# Design review: a minibinder for a Microbacteriaceae acylphosphatase

The binder covers a patch of a Microbacteriaceae acylphosphatase where a helix bearing a tryptophan and arginines meets glycine-rich loops, neighboring strands and the C-terminal tail.

Target sequence: MRFVRVIVRGRVQGVGFRWFARSMAQEHDVSGWVRNRPDGSVEAELCGTADAVDAVLAALRRGPAGAHVRTVESEDATGTPSAGFEIRPTD

Starting binder, a helical design of 94 residues: MKKALKKLRKLIEKVEEEKIKKLLLEAADAIENGEKEKVDRLMTRINKEIGKTYAENGDEKLSRLLRRSGTRDRLDKLLDRFLKEEERKKAAAQ

This is the structural model for those sequences.
């Protein structure tokens, strides 16, 4: 199991990014969460097999129609995996 | 929430793409009615339909128009308030 914290920067809010991320996580059986940040970035936590997490990260680099992803930064994290993939309020 | 939903619906009525307009209105109704699973399904479907217009037109015109009109920003703010309220309901029930 791989556990990563992700920050996505670019034109990534106001484009349906959070629900796109949830759809991709569900497709690949990745748990965690996603939220908007006040600075305009999108923050996520991904937990799953290394291959599944890598697939979701690749999808986040593409983004949904209307997004322009400039960077996707990830780092190893620790925590308690959630049972699914949650969209959280902006923090 | 009622005033913010009223403003959002006024912006949605100006959307020319009928399928997207209908889905956005349904999402506004689902937010107002507290229907979290329906909100999630509708938002996912809205993304797919916007993606289809990109594939058909070769650009992101619809997504750009929704952003520039303020429709997307207002929807996102309402979704944040909705998500905070749903979080509180879960905590109280468990």

The binder faces the target with its third, fourth and fifth helices. Helix 3 lies against target Gly16, Trp19 and Arg22, helix 4 passes Arg11 and Gly66, and helix 5 runs from Gly14 and Arg18 to the target's tail at Pro89. Every mutation is in the binder, and each mutant is made from and compared with the working design, the best one so far. All structures and effects described here are computed predictions, plausible but untested by experiment.

## 1. L83F

Leu83, on binder helix 5, rests against target Ile87 and Pro89. Phenylalanine here is strongly disfavored by the calculation. The mutant cannot be placed reliably on the target, so its contacts are unknown. The ring may be too bulky for the space that leucine fills.

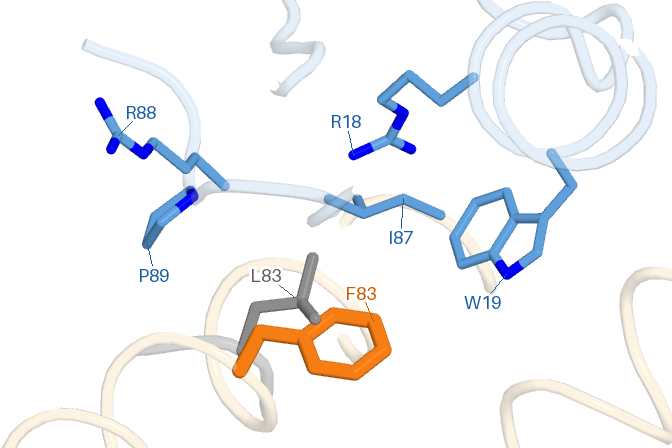
L83F beside target Arg18, Trp19, Ile87 and Pro89, with the old side chain gray, the new one orange and target residues blue. Dashes in these pictures mark polar contacts in a single prediction; a bond that most other predictions lack is treated as absent in the text.

## 2. R67N and D76S

Arg67, on binder helix 4, lies against the like-charged target Arg11. Asp76, on helix 5, hydrogen-bonds to the backbone of target Gly14 and forms a salt bridge with Arg18. Together the mutations are predicted to impair binding. Neither new residue keeps a steady contact, and the binder shifts, parting its Asn47 from target Gly16 and its Glu60 from Arg11. Shorter side chains may remove anchors, though the two effects cannot be separated.

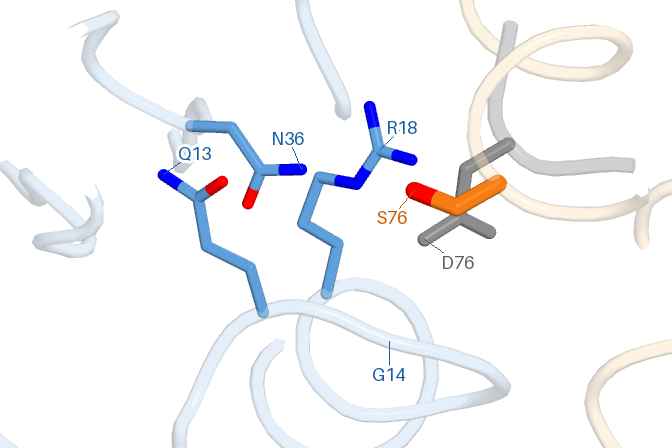
D76S with target Gln13, Gly14, Arg18 and Asn36.

## 3. R67W

This time binder Arg67, the neighbor of target Arg11, changes alone. The calculation disfavors the tryptophan. It settles against target Val15 and Gly66, while binder Glu60 loses its salt bridge to Arg11 and binder Arg72 leaves Gly14. Removing a like-charge pairing apparently does not make up for these disturbances.

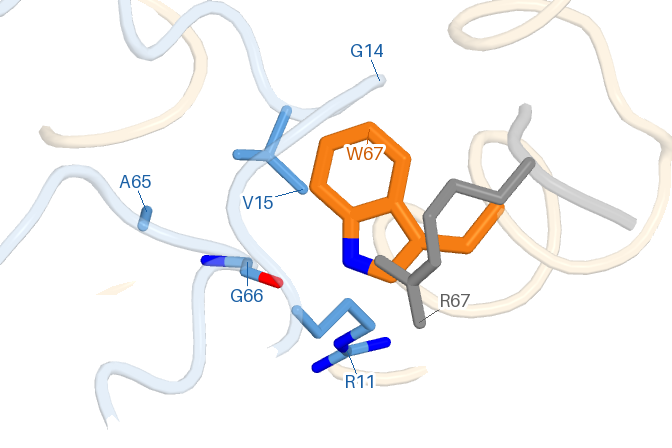
R67W with target Arg11, Val15 and Gly66.

## 4. D40N

Asp40, on binder helix 3, hydrogen-bonds to target Trp19 and forms a salt bridge with Arg22. Its neutral counterpart is predicted to improve binding, and D40N enters the working design. Asn40 keeps the hydrogen bond and nestles against both target residues, while binder Glu37 takes over the salt bridge. The likely benefit is closer packing with the arginine's charge still paired.

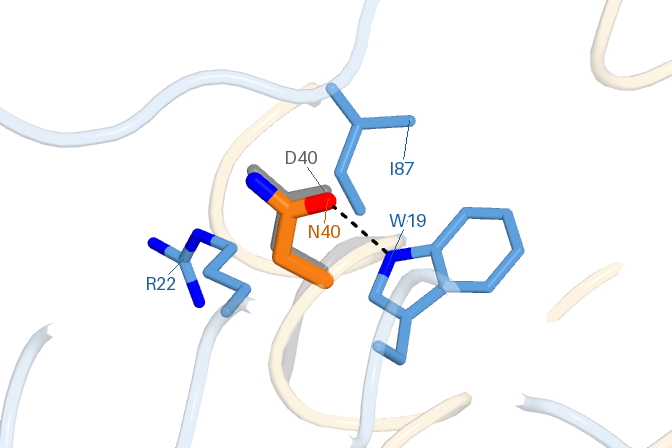
D40N with target Trp19, Arg22 and Ile87.

## 5. Y54E and D73A

Tyr54, on binder helix 3, leans on target Ala65, whereas Asp73, on helix 5, has no lasting target contact. The pair is favored by the calculation, and both mutations are carried forward. Glu54 only grazes target Ala65 and Gly66, and Ala73 remains unengaged. Binder Arg67 regains its packing against target Arg11, but binder Asp76 loses its salt bridge to Arg18. These contacts do not explain the gain, and neither mutation can be credited alone.

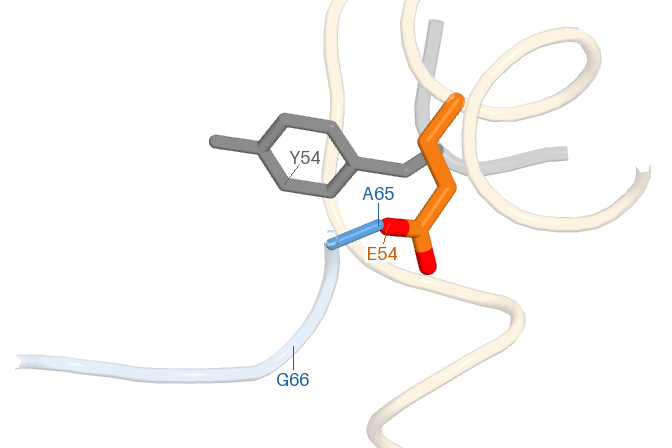
Y54E with target Ala65 and Gly66.

## 6. R68M

Arg68, on binder helix 4, makes no consistent contact with the target. Methionine is predicted to impair binding greatly. It does not engage the target either, but binder Arg67 leaves target Arg11 and binder Arg72 leaves Gly14, even as binder Asp76 and Asp80 gain salt bridges to Arg18. The cause is unclear and may lie within the binder.

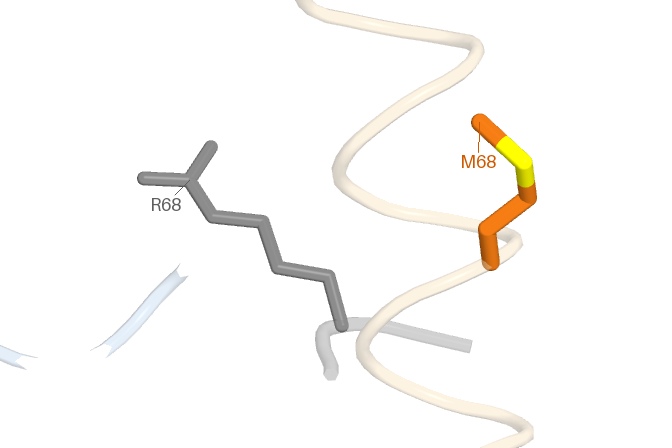
R68M, with the old binder overlaid on the new pose and no target residue near enough to draw.

## 7. M43W

Met43, on binder helix 3, lies against target Trp19. The calculation strongly disfavors tryptophan in its place. No dependable bound arrangement emerges, perhaps because a rigid ring cannot adapt to Trp19 as a flexible methionine can.

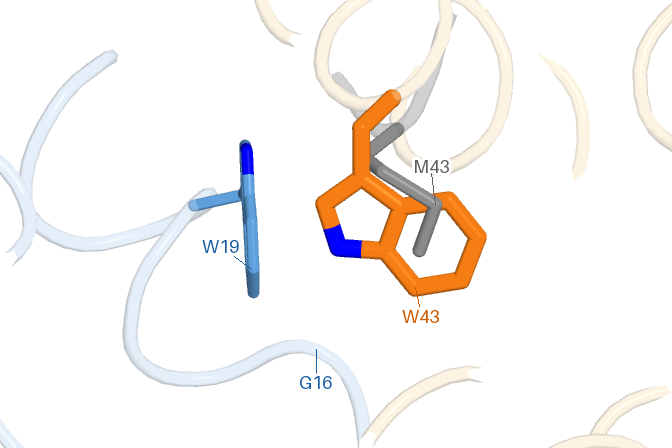
M43W with target Gly16 and Trp19.

## 8. E87S

Glu87, toward the end of binder helix 5, touches target Pro89. Serine leaves predicted binding essentially unchanged, and the working design keeps the glutamate. Ser87 still reaches the proline, with a mix of contacts gained and lost elsewhere. Neither length nor negative charge seems essential here.

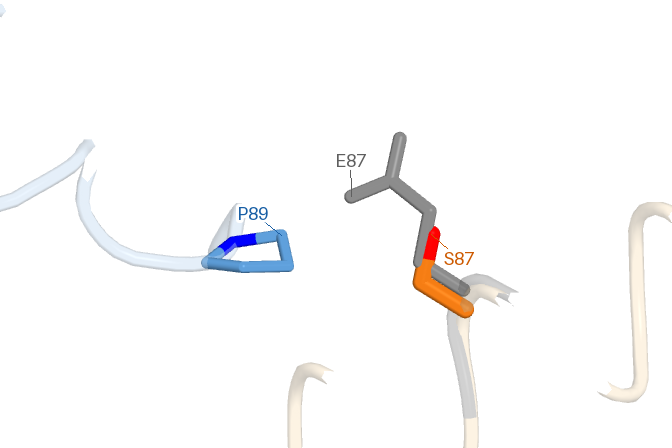
E87S with target Pro89.

## 9. R72Y

Arg72, on binder helix 5, lies along the target loop at Gly14 and Val15. Tyrosine is disfavored by the calculation. It covers the same residues, while binder Asp76 trades its hydrogen bond to target Gly14 for packing there, a salt bridge to Arg18 and a hydrogen bond to Asn36. The contacts show no obvious defect, though a stiff ring may suit this loop poorly.

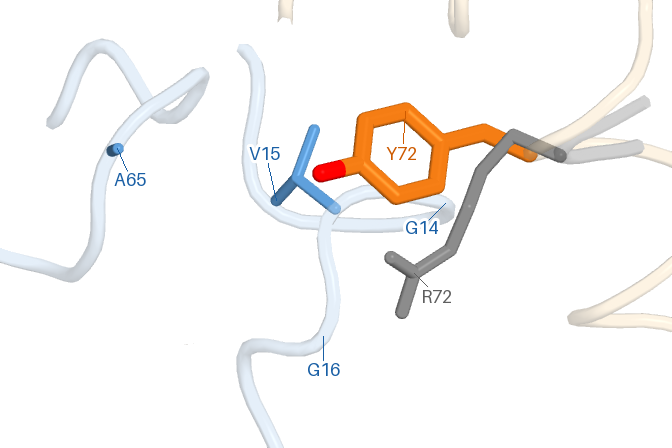
R72Y with target Gly14, Val15, Gly16 and Ala65.

## 10. N40M

Binder Asn40 hydrogen-bonds to target Trp19 and sits against both it and Arg22. A change to methionine is predicted to impair binding. The longer chain also reaches target Ile87, but the hydrogen bond disappears, and binder Asn47 loses its hold on target Gly16. Extra nonpolar contact seems a poor exchange for these polar links.

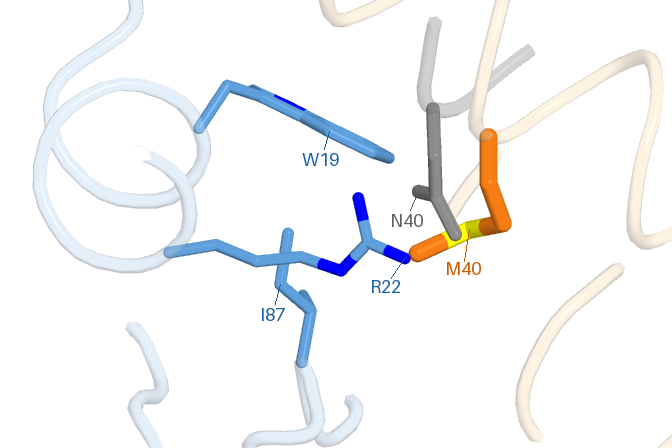
N40M with target Trp19, Arg22 and Ile87.

## 11. M43F and I50M

On binder helix 3, Met43 contacts target Trp19 and Ile50 just brushes target Ala65. This mutant is heavily disfavored by the calculation. Phe43 still meets the tryptophan, while Met50 finds no steady partner. As with M43W, an aromatic ring at position 43 may fit badly, although I50M could share the blame.

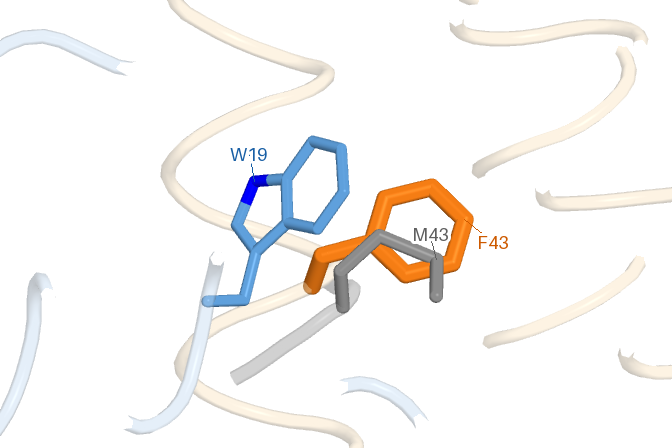
M43F with target Trp19.

## 12. N40V

Valine replaces binder Asn40, which touches target Arg22 and hydrogen-bonds to Trp19. The calculation disfavors the change. Val40 touches both residues but cannot form that bond. Binder Thr44 gains a hydrogen bond to target Arg22, while binder Asn47 loses its own to Gly16. As with methionine, packing alone appears insufficient.

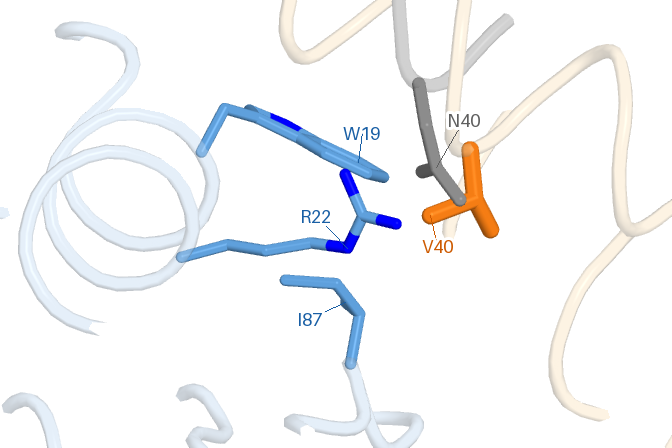
N40V with target Trp19, Arg22 and Ile87.

## 13. D76L

In the working design, Asp76 hydrogen-bonds to the backbone of target Gly14. Leucine is predicted to impair binding severely, and the binder's position on the target becomes uncertain. A hydrocarbon side chain probably offers little to an exposed backbone with the positive Arg18 nearby.

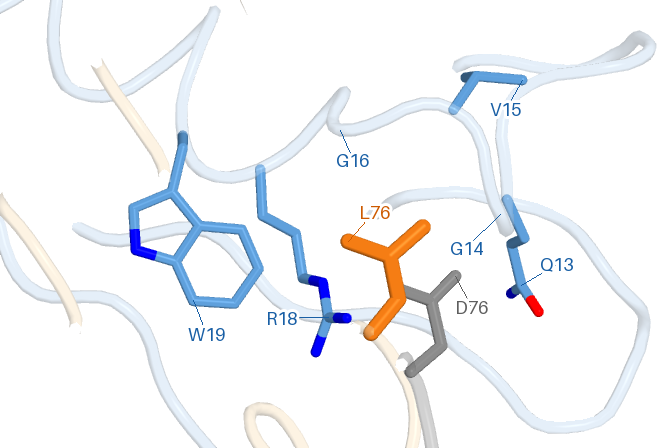
D76L overlaid on the earlier design's pose, with target Gly14, Arg18 and their neighbors.

## 14. S63L and K90D

Ser63, on binder helix 4, skims target Ala65 and Gly66, and Lys90, on helix 5, forms a salt bridge with target Glu86. The calculation strongly disfavors the combination. Leu63 rests on Gly66, but Asp90 has no steady contact, and binder Asp80 loses a hydrogen bond to the backbone of target Thr90. Reversing a charge near Glu86 is a plausible cost, but is not isolated from the added bulk at position 63.

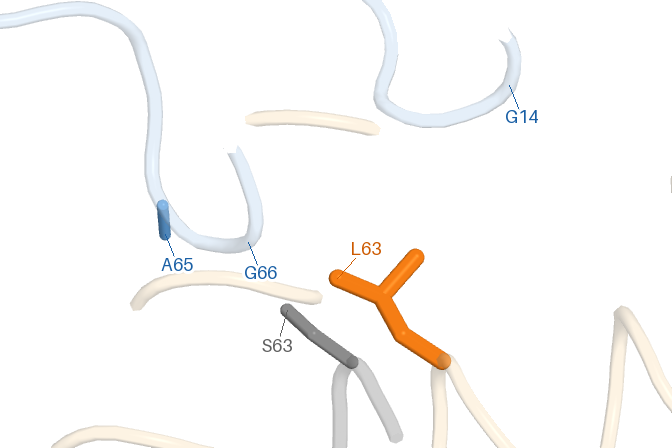
S63L with target Gly14, Ala65 and Gly66.

## 15. R72M

Binder Arg72 contacts target Gly14 and Val15. Methionine is predicted to improve binding, and R72M joins the working design. Met72 makes only light contact with target Gly14 and Gly16. Binder Asp76 gives up its backbone hydrogen bond, lies against Gly14 and engages target Arg18 and Asn36. Because R72Y produces the same rearrangement, that alone cannot explain the gain. A flexible, uncharged chain may sit more easily beside the loop than arginine or tyrosine.

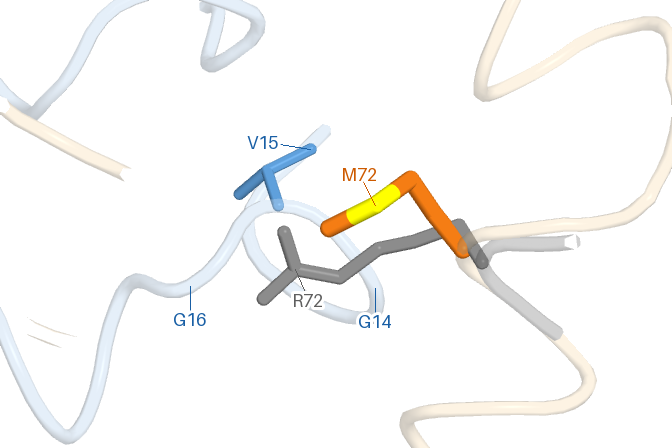
R72M with target Gly14, Val15 and Gly16.

## 16. N40D and L79A

Binder Asn40, which contacts target Trp19 and Arg22, reverts to aspartate, while Leu79, which meets Trp19 from helix 5, shrinks to alanine. The result is strongly disfavored by the calculation. Asp40 keeps the hydrogen bond and takes the Arg22 salt bridge back from binder Glu37, and Ala79 still touches Trp19. The reversion undoes an earlier gain, and thinner cover for the tryptophan may add to the loss.

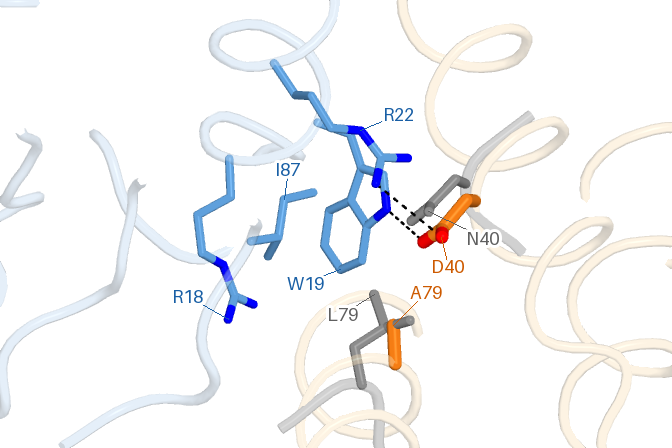
N40D and L79A with target Arg18, Trp19, Arg22 and Ile87.

## 17. D76V

Binder Asp76 now touches target Gly14, pairs with Arg18 and hydrogen-bonds to Asn36. With valine, predicted binding is greatly impaired. Val76 scarcely reaches Gly14 and Arg18, and binder Leu83 slips off target Ile87. Together with the leucine and serine mutants, this suggests that the site needs a carboxylate's charge and hydrogen bonding.

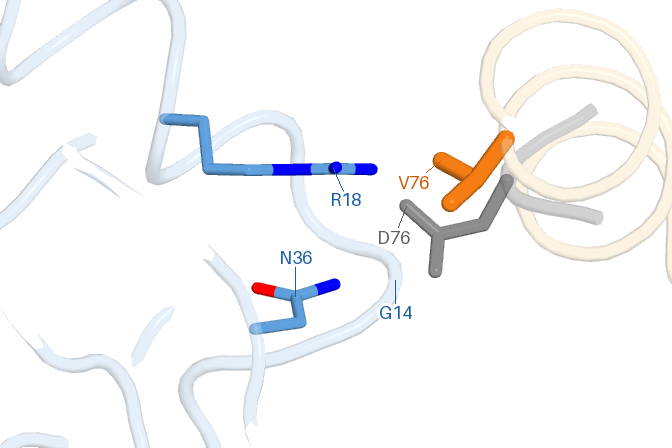
D76V with target Gly14, Arg18 and Asn36.

## 18. E54V and R67I

Binder Glu54 lightly touches target Ala65 and Gly66, and binder Arg67 lies against Arg11. Making both hydrophobic is predicted to impair binding sharply. Val54 only grazes Ala65, while Ile67 contacts target Val15 and Gly66, and binder Leu83 parts from target Ile87. The move away from Arg11 echoes R67W and may be costly, though E54V could also contribute.

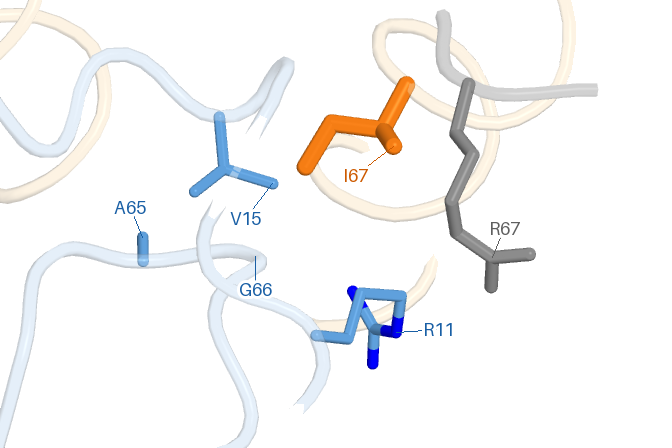
R67I with target Arg11, Val15, Ala65 and Gly66.

## 19. N40S and K90R

Binder Asn40 engages target Trp19 and Arg22, while binder Lys90 now only just reaches target Glu86. The calculation disfavors this pair by a wide margin. Ser40 loses the hydrogen bond and most of the packing, and binder Glu37 loses its salt bridge to Arg22. Arg90 remains as marginal as the lysine, so serine is the likelier cause, though it is not tested alone.

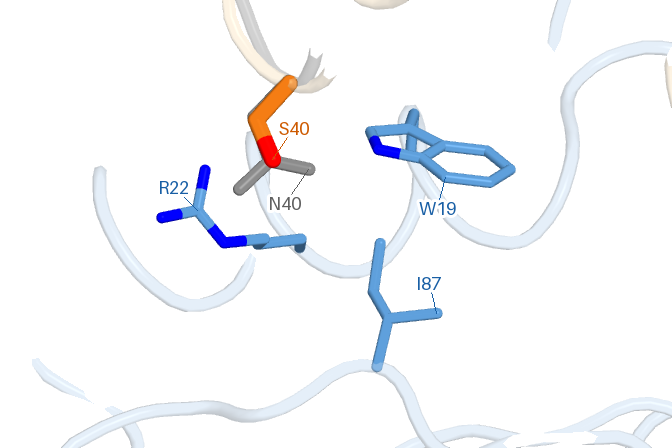
N40S with target Trp19, Arg22 and Ile87.

## The final design and what the target wants

The best design overall is mutant 15, which carries D40N, Y54E, R72M and D73A and is strongly favored over the start by the calculation.

Final sequence: MKKALKKLRKLIEKVEEEKIKKLLLEAADAIENGEKEKVNRLMTRINKEIGKTEAENGDEKLSRLLRRSGTMARLDKLLDRFLKEEERKKAAAQ

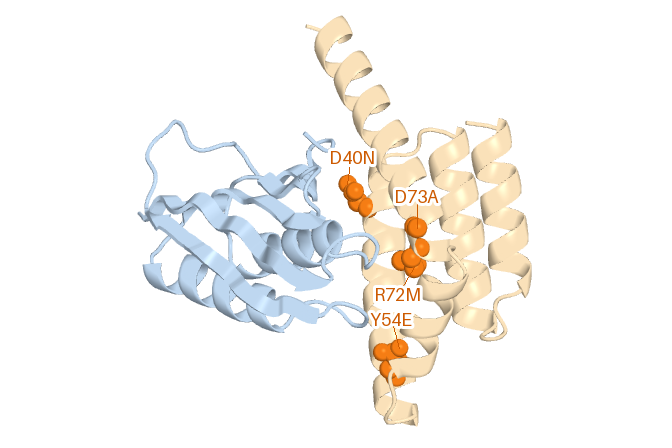
The final complex, with the target pale blue, the binder pale orange and side chains that differ from the start as orange spheres.

The predictions favor a binder that surrounds target Trp19 with medium-sized, nonaromatic hydrophobic side chains: Met43, Leu79 and Leu83, the last also covering target Ile87 and Pro89. At position 40 they prefer asparagine, which both packs and hydrogen-bonds while binder Glu37 pairs with target Arg22.

Around target Arg18 they favor acidic residues, with binder Asp76 also bonding to target Asn36 and binder Asp80 to Thr90. Along the neighboring loop, binder Asn47 holds the backbone of target Gly16, and position 72 does best with a flexible, neutral methionine. Binder Arg67 is worth keeping despite its like-charged neighbor, as is Arg68 despite its lack of steady contact. Y54E and D73A are supported only as a pair, and position 87 tolerates serine.

The predictions argue against aromatic rings at binder positions 43, 67, 72 and 83, and against hydrophobic replacements for the polar groups at 40 and 76.